Designing a nanobody against a bacterial PIN domain protein

The target, a bacterial PIN domain-containing protein: MMKILLDTHIAIWSVLDSEKLSDKARAIILDTDNEIYYSAASVWEITIKHMAHPEIFLFSGAHLEKGCEENGFQSLPICNKHAAELETLVRPQNAPPHKDPFDRMLLAQAKSEGMKFLTHDTLIPYYNEPFVISV

The starting nanobody (VHH): EVQLVESGGGLVQPGGSLRLSCTASGMDADMFIMGWYRQAPGNQRELAATILGTVLTEYADSVKGRFTISRDKNTVYLQMNSLKPEDTAVYYCHLKYVDEGGTPLHYWGQGTQVTVSS

Computed backbone of the complex, before any changes:
Amino acid sequence: MMKILLDTHIAIWSVLDSEKLSDKARAIILDTDNEIYYSAASVWEITIKHMAHPEIFLFSGAHLEKGCEENGFQSLPICNKHAAELETLVRPQNAPPHKDPFDRMLLAQAKSEGMKFLTHDTLIPYYNEPFVISV
Amino acid sequence: EVQLVESGGGLVQPGGSLRLSCTASGMDADMFIMGWYRQAPGNQRELAATILGTVLTEYADSVKGRFTISRDKNTVYLQMNSLKPEDTAVYYCHLKYVDEGGTPLHYWGQGTQVTVSS
């Protein structure tokens, strides 16, 4: 029914079955009518964080990939149309700055692919995109 | 204070099964790695299996297909099937996590003897 792209934190929390994952997010992810996706951008971001501080940031990009596969989430590669879609993302003039390139790529991918975007991030809703689901 | 409570060791014939358990308490973190290391007489302590979350498992090649690690909240289990004399060792529960201050911490259980002998 719906195609859902997970933001990076939601993907990690799903793999870990974390208490940080809200009941709303859990219900959407567990609904068998939904197709759940995770992005190469999330794997990239987590790989960088883990490589920088492996003794502190214990979760690796390989962990994310394996955990997502075992949960039945589908991988979403990054392609040229996703990168080009960044130009269409507009923030109101008075919105707080949003500089996270990985979060912007995820949003662009969801928009380009006609997916809903499941996020806990307080800055994503400022894009005012109807496909964003805050959880 | 962090505590690890182990159980489940013993003596078993070759081909038999044992199940180890380890319960962790006293840590203030929801992301932690638990697992089992083993040390046979005259050898170095070596990894047997680890788990992060409930699905992110890793196994030593020598136990793949015979041992299964699983976790329910703060308790980790090691199901050991098709046991061989070479599996005879002291098995140590291991806990690794990062505290609120960002400090990586490691804890070891007291060790549980597993003996596989006819």
């Amino acid at each position: 029914m719906m195609k859902i792209l997970l933001d990076t934190h939601i993907a990690i929390w799903s793999v870990l079955d974390s208490e940080k994952l809200s009941d709303k997010a859990r219900a959407i992810i567990l609904d068998t009518d939904n197709e759940i996706y995770y992005s190469a951008a999330s794997v990239w971001e987590i790989t960088i964080k883990h490589m920088a501080h492996p003794e502190i940031f214990l979760f690796s990009g390989a962990h994310l990939e394996k955990g997502c596969e075992e949960n039945g989430f589908q991988s979403l590669p990054i392609c040229n149309k996703h990168a080009a879609e960044l130009e269409t993302l507009v923030r109101p003039q008075n919105a707080p700055p949003h500089k996270d390139p990985f979060d912007r790529m995820l949003l662009a991918q969801a928009k380009s692919e006609g997916m809903k975007f499941l996020t806990h991030d307080t800055l994503i809703p400022y894009y005012n995109e109807p496909f964003v689901i805050s959880v | 204070e962090v505590q690890l409570v182990e159980s489940g060791g013993g003596l078993v014939q070759p081909g038999g099964s044992l199940r180890l358990s380890c319960t962790a308490s006293g840590m203030d973190a929801d992301m932690f790695i638990m697992g089992w290391y083993r040390q046979a007489p005259g050898n170095q302590r070596e990894l047997a299996a680890t788990i992060l979350g409930t699905v992110l498992t890793e196994y030593a090649d020598s136990v793949k297909g015979r041992f299964t690690i699983s976790r329910d909240k703060n308790t980790v289990y090691l199901q050991m099937n098709s046991l061989k004399p070479e599996d005879t060792a002291v098995y140590y529960c291991h806990l690794k996590y990062v505290d609120e201050g960002g400090t990586p911490l490691h804890y070891w259980g007291q060790g549980t003897q597993v003996t596989v002998s006819s």

The site combines two helical stretches of the target, around Leu16 and His63, with loops carrying Ser18 and Glu55 to Phe59. Numbering runs sequentially along each chain, not by an antibody scheme. All structures and binding effects here, however plausible, are computed and have not been measured.

In the starting binder's CDR1, Asp30 hydrogen bonds to target Ser18, Met31 touches Leu16 and Phe59, and Ile33 touches Leu58. In CDR2, Leu52 and Leu56 lie around target Phe59 and His63, Val55 meets Glu70, and the Thr57 backbone hydrogen bonds to Lys66. In CDR3, Lys96 forms a salt bridge with target Glu55, and Val98 rests against Ile56 and Leu58. Each mutant is made from and compared with the baseline, the best design so far.

What does T54H/G102M do to the starting design? It improves predicted binding and becomes the baseline. In CDR2, Thr54 has no steady contact, while histidine just reaches target Leu16 and Asp17. In CDR3, Gly102 only grazes target Ile56, while methionine lies against it. The added nonpolar contact plausibly helps, though neither edit is tested alone.

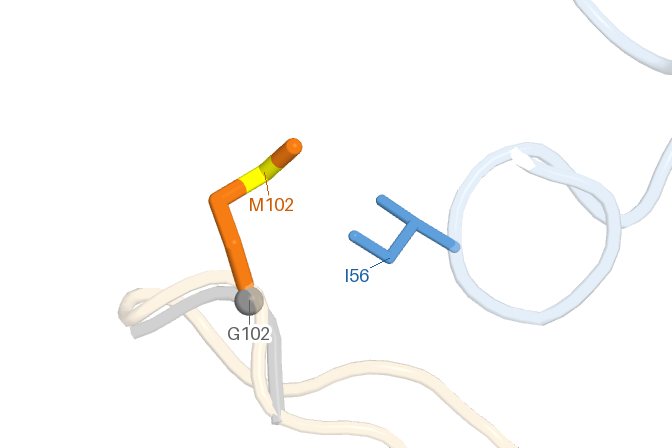
G102M beside target Ile56, with old side chains in gray, new ones in orange and target residues in blue. Only one of the repeated predictions is pictured each time, with dashes for its possible hydrogen bonds; the text goes by what most predictions agree on, which may be fewer bonds.

How does V55Y/L56G/T57V fare in CDR2? It is a much poorer predicted binder, with no reliable placement on the target. Glycine removes the leucine side chain that touches target Val15, Phe59, His63 and Lys66. That is a likely cost, but the edits at Val55 and Thr57 could also contribute.

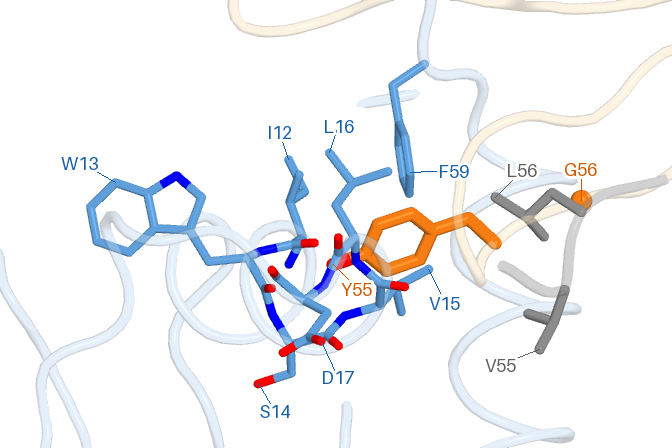
V55Y and L56G overlaid on the earlier pose, near target Val15, Leu16 and Phe59.

What happens with I33L/G53N/V55S? Predicted binding is greatly reduced, and the binder's position becomes uncertain. The edits reshape the side chain against target Leu58, add bulk where Gly53 skims Leu16, and put a small polar group by Glu70. Their effects cannot be separated.

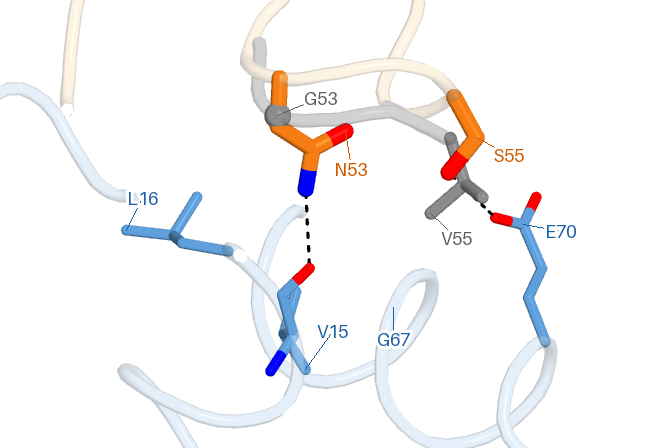
V55S and G53N with target Val15, Leu16, Gly67 and Glu70.

What follows from H54T/L56F/M102E? This mutant is a poorer predicted binder, without a dependable pose. It gives up the histidine near target Asp17, enlarges binder residue 56, and replaces the methionine against target Ile56 with glutamate. An acid may suit that nonpolar spot poorly, especially with target Glu55 next in the chain.

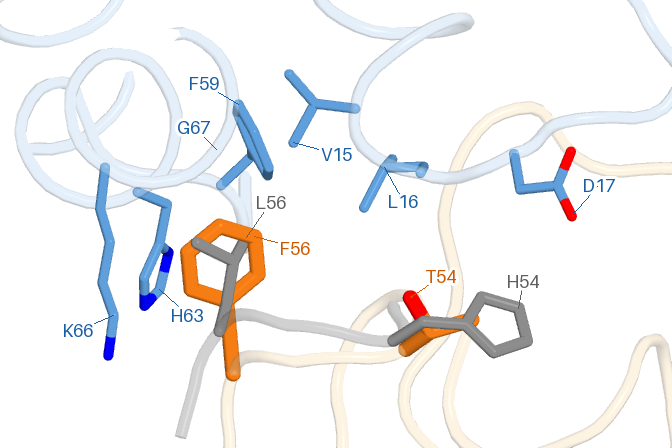
L56F and H54T with target Leu16, Asp17, Phe59 and His63.

How do L52I/L56F work together? Predicted binding falls sharply, and no convincing complex emerges. Binder Leu52 touches target Leu16 and His63, and both residues also lie in or beside the patch that Leu56 covers. Isoleucine branches closer to the backbone and may fit badly, alone or beside the new ring.

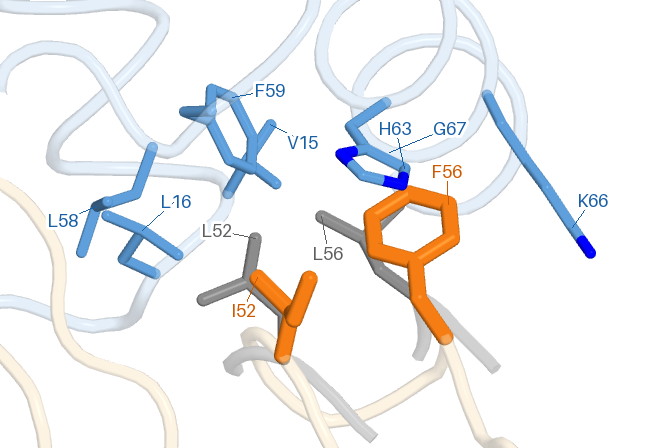
L56F and L52I with target Leu16, Phe59, His63 and Lys66.

What does V98H do in CDR3? Alone, it greatly reduces predicted binding and leaves the pose unresolved. Binder Val98 sits against target Ile56 and Leu58. These aliphatic side chains probably suit a compact hydrocarbon better than a larger, polar ring.

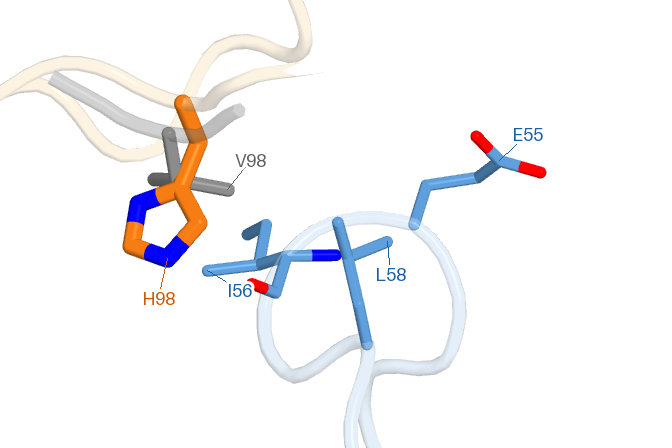
V98H with target Glu55, Ile56 and Leu58.

Where does H54T/L56F/K96R leave the design? Predicted binding is essentially unchanged, and the baseline stays. Binder Phe56 keeps the leucine's contacts and adds target Leu16 and Gly67. Arg96 trades lysine's Glu55 salt bridge and Leu58 contact for a hydrogen bond to the target's Pro54 backbone, and Thr54 makes no steady contact. Binder Asp30, Met31 and Leu52 also lose some packing, so gains and losses may cancel. The site can evidently accommodate Phe56.

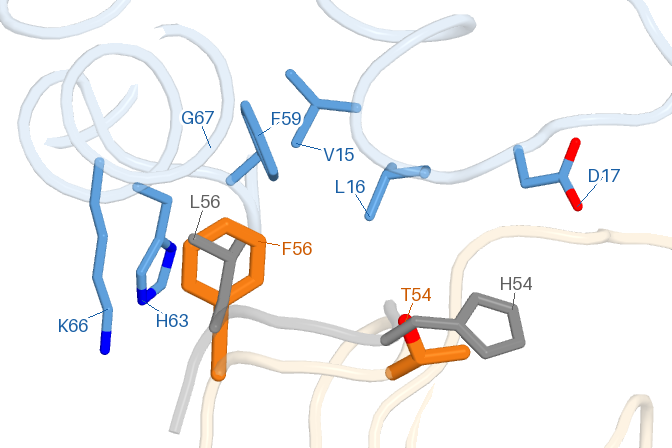
L56F and H54T with target Val15, Leu16, Asp17 and Gly67.

What is the effect of I33V/G53D? The mutant is a far poorer predicted binder, with no trustworthy pose. Valine shortens the side chain that meets target Leu58, and aspartate puts a charge near target Leu16 and the acidic Asp17. Either could be responsible.

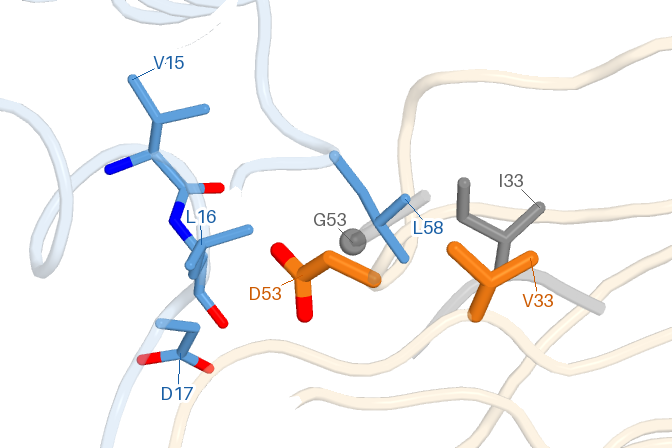
I33V and G53D with target Val15, Leu16, Asp17 and Leu58.

How does the design respond to L52A? Predicted binding drops steeply, and the binder cannot be placed with confidence. Alanine is probably too short to fill the space that leucine occupies against target Leu16 and His63.

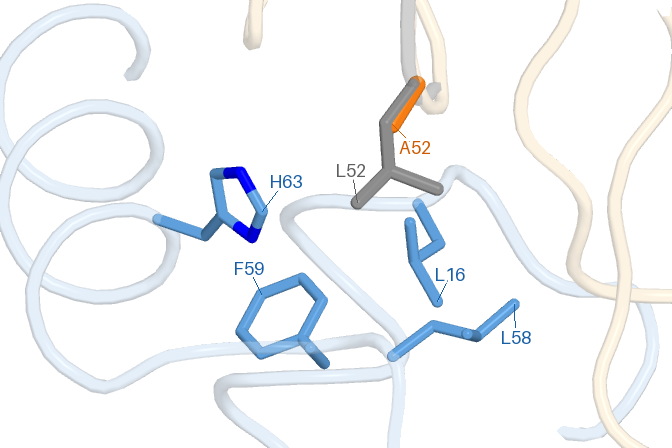
L52A overlaid on the earlier pose, with target Leu16, Leu58, Phe59 and His63.

And L52M at the same position? This is a better predicted binder and the new baseline, keeping His54 and Met102. Methionine retains target Leu16 and His63 and also reaches Phe59. Binder His54 settles against target Asp17, while Lys96 loses its salt bridge to Glu55. Taken with the alanine and isoleucine mutants, this suggests that position 52 favors a long, flexible, nonpolar side chain.

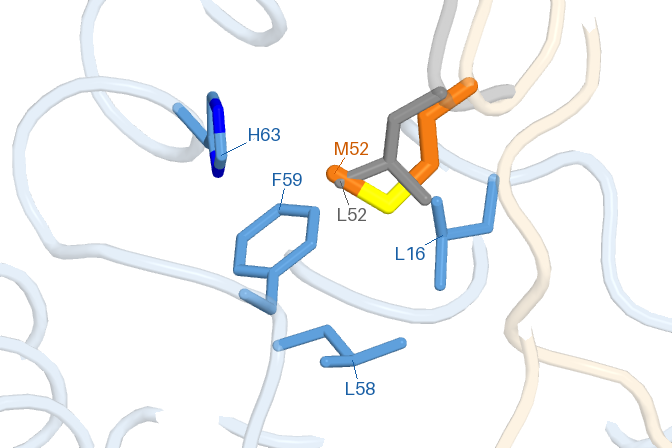
L52M with target Leu16, Leu58, Phe59 and His63.

What comes of M31I/L56F/K96H? Predicted binding is improved, and all three edits join the baseline. Binder Ile31 keeps target Leu16 and Phe59, gives up Leu58, and gains Ile12 and Phe57. Phe56 exchanges target Phe59 for Leu16, and His96 touches Leu58 as lysine did. Binder Asp28 now forms a salt bridge with target Lys20, and Asp30 moves its hydrogen bond from Ser18 to Trp13. Binder Met52 loses Leu16, and Val55 loosens from Glu70. A better seated CDR1 may explain the gain, but no one edit can be credited.

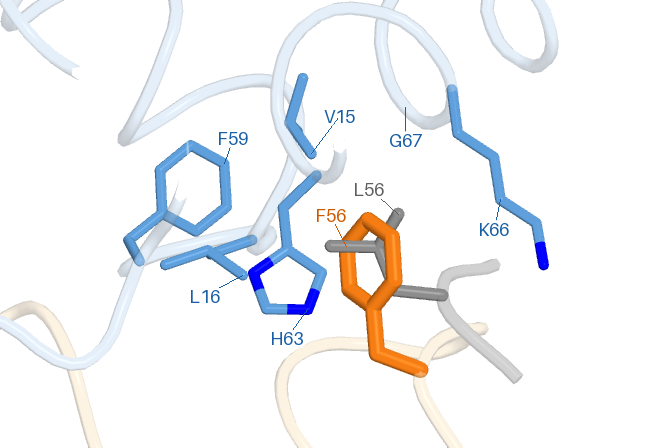
L56F with target Val15, Leu16, His63 and Lys66.

What does F56I change? Predicted binding is much reduced, and the pose shifts. Phenylalanine spans target Val15, Leu16, His63 and Lys66, whereas isoleucine meets only His63 and Gly67. Binder Ile31 loses target Phe57 and Phe59, and new hydrogen bonds from binder Glu58 and His96 do not compensate. Since leucine also reaches target Val15, the problem is probably isoleucine's shape, with its branch close to the backbone.

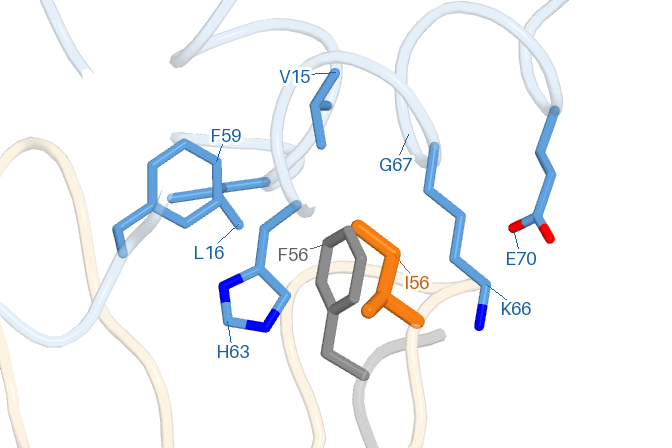
F56I with target Val15, Leu16, His63 and Gly67.

What about A29G in CDR1? It makes a far poorer predicted binder. Alanine only brushes target Lys20, and glycine has no steady contact. The larger changes are next door: binder Asp28 loses its Lys20 salt bridge, Asp30 turns from Trp13 toward Ser18, and Ile31 loses Ile12. Glycine's extra backbone freedom may unsettle the loop, so a residue can matter while hardly touching the target.

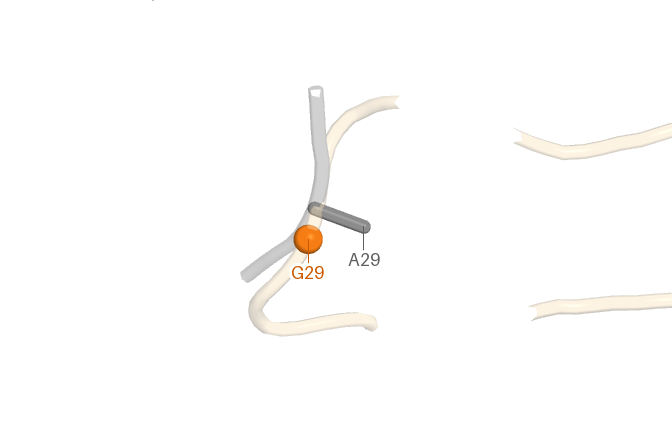
A29G, with no target residue close enough to be drawn.

How does I31P/G53S compare with the baseline? Predicted binding is greatly reduced, with no credible pose. Proline constrains the backbone and replaces the isoleucine nestled among target Ile12, Leu16, Phe57 and Phe59. Serine adds a side chain close to target Leu16. Either or both may disturb the fit.

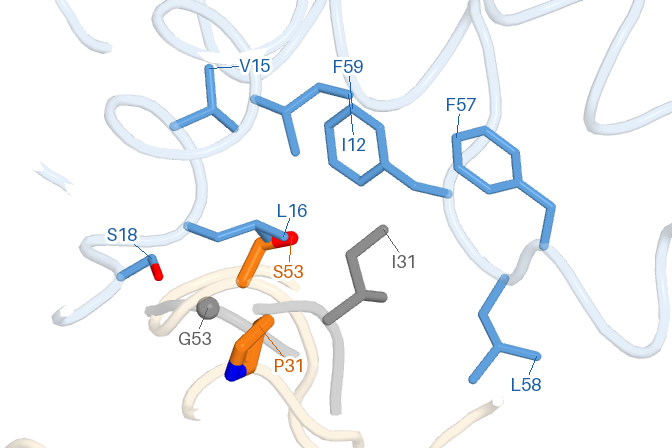
I31P and G53S overlaid on the earlier pose, with target Ile12, Leu16, Phe57 and Phe59.

What results from D28R/D30K/P104H? This is a much poorer predicted binder, and its placement is uncertain. Two CDR1 acids that meet target Lys20, one also bonding to Trp13, become positive and would be expected to repel the lysine. CDR3 also loses the proline against target Ile56, so charge may not be the whole explanation.

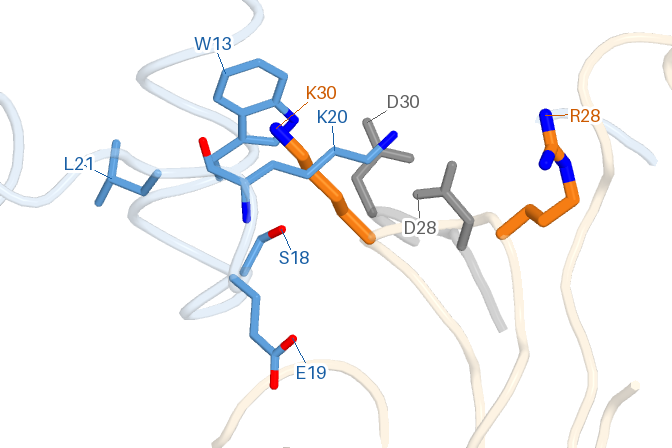
D30K and D28R overlaid on the earlier pose, with target Trp13, Glu19 and Lys20.

How does D30I/G53V turn out? Predicted binding again falls a long way, and no clear pose is found. Isoleucine cannot make aspartate's hydrogen bond to target Trp13, and valine may crowd target Leu16. Every mutant that replaces binder Gly53 fares badly, though always alongside other edits.

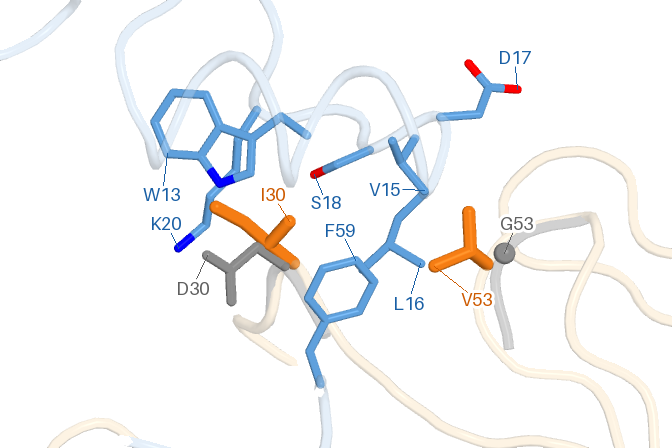
D30I and G53V overlaid on the earlier pose, with target Trp13, Leu16 and Lys20.

What does V55Y/M102R bring? Predicted binding is improved, and the mutant becomes the baseline. Binder Val55 only skims target Lys66 and Glu70, while tyrosine lies against Gly67 and Glu70 and hydrogen bonds to Asn71. Arg102 keeps the contact with target Ile56, presumably through its hydrocarbon stem, and binder Val98 gains Leu58 as Ile33 loses it. The tyrosine offers a plausible explanation, but it is not isolated. Its success in this pair suggests that the other edits, or the earlier background, account for the V55Y/L56G/T57V result.

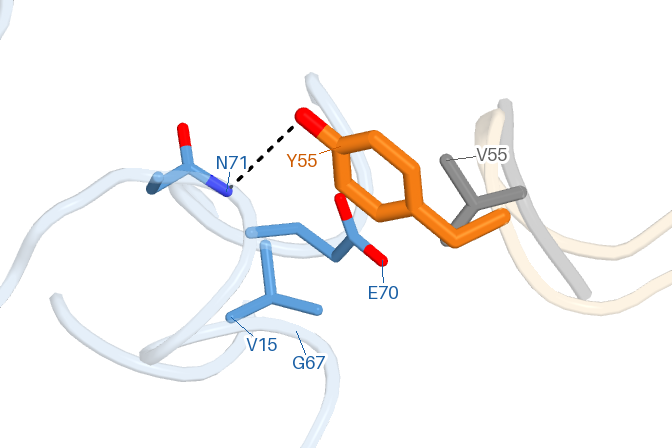
V55Y with target Val15, Gly67, Glu70 and Asn71.

That mutant is the best design overall, a far better predicted binder than the start, with a confidently modelled interface. It carries M31I/L52M/T54H/V55Y/L56F/K96H/G102R. Its His54 hydrogen bonds to target Asp17, and its framework Arg71 bonds to the backbone of target Leu16 and Asp17.

The final sequence: EVQLVESGGGLVQPGGSLRLSCTASGMDADIFIMGWYRQAPGNQRELAATIMGHYFTEYADSVKGRFTISRDKNTVYLQMNSLKPEDTAVYYCHLHYVDEGRTPLHYWGQGTQVTVSS

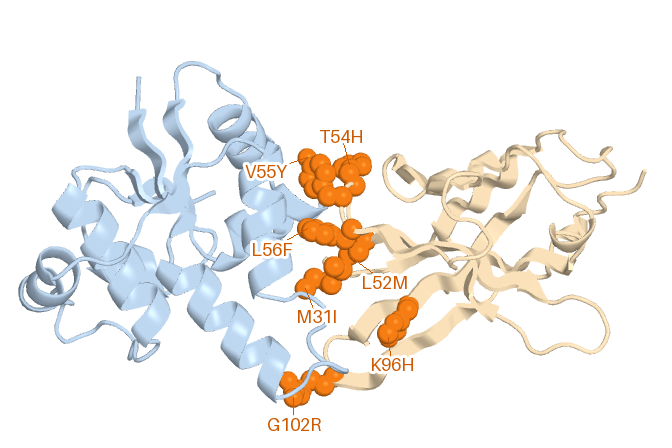
The final complex, with the target in pale blue, the binder in pale orange and side chains that differ from the start as orange spheres.

For this target, the predictions favor well-shaped nonpolar side chains over the patch around Leu16, Phe59 and His63: isoleucine at binder position 31, flexible methionine at 52, and phenylalanine or leucine at 56. Target Ile56 and Leu58 are best met by compact Val98, supported by His96, Pro104 and a long methionine or arginine at 102. Around the edge, the favored design has acids at binder 28 and 30 for target Lys20 and Trp13, histidine at 54 for Asp17, and tyrosine at 55 for Asn71.

The clearest things to avoid, each a large predicted loss alone, are glycine at binder position 29, alanine at 52, isoleucine at 56 and histidine at 98. With less certainty, because they come from combined edits, the predictions also argue against replacing Gly53, removing or reversing the CDR1 acids, and placing proline at 31 or glutamate at 102.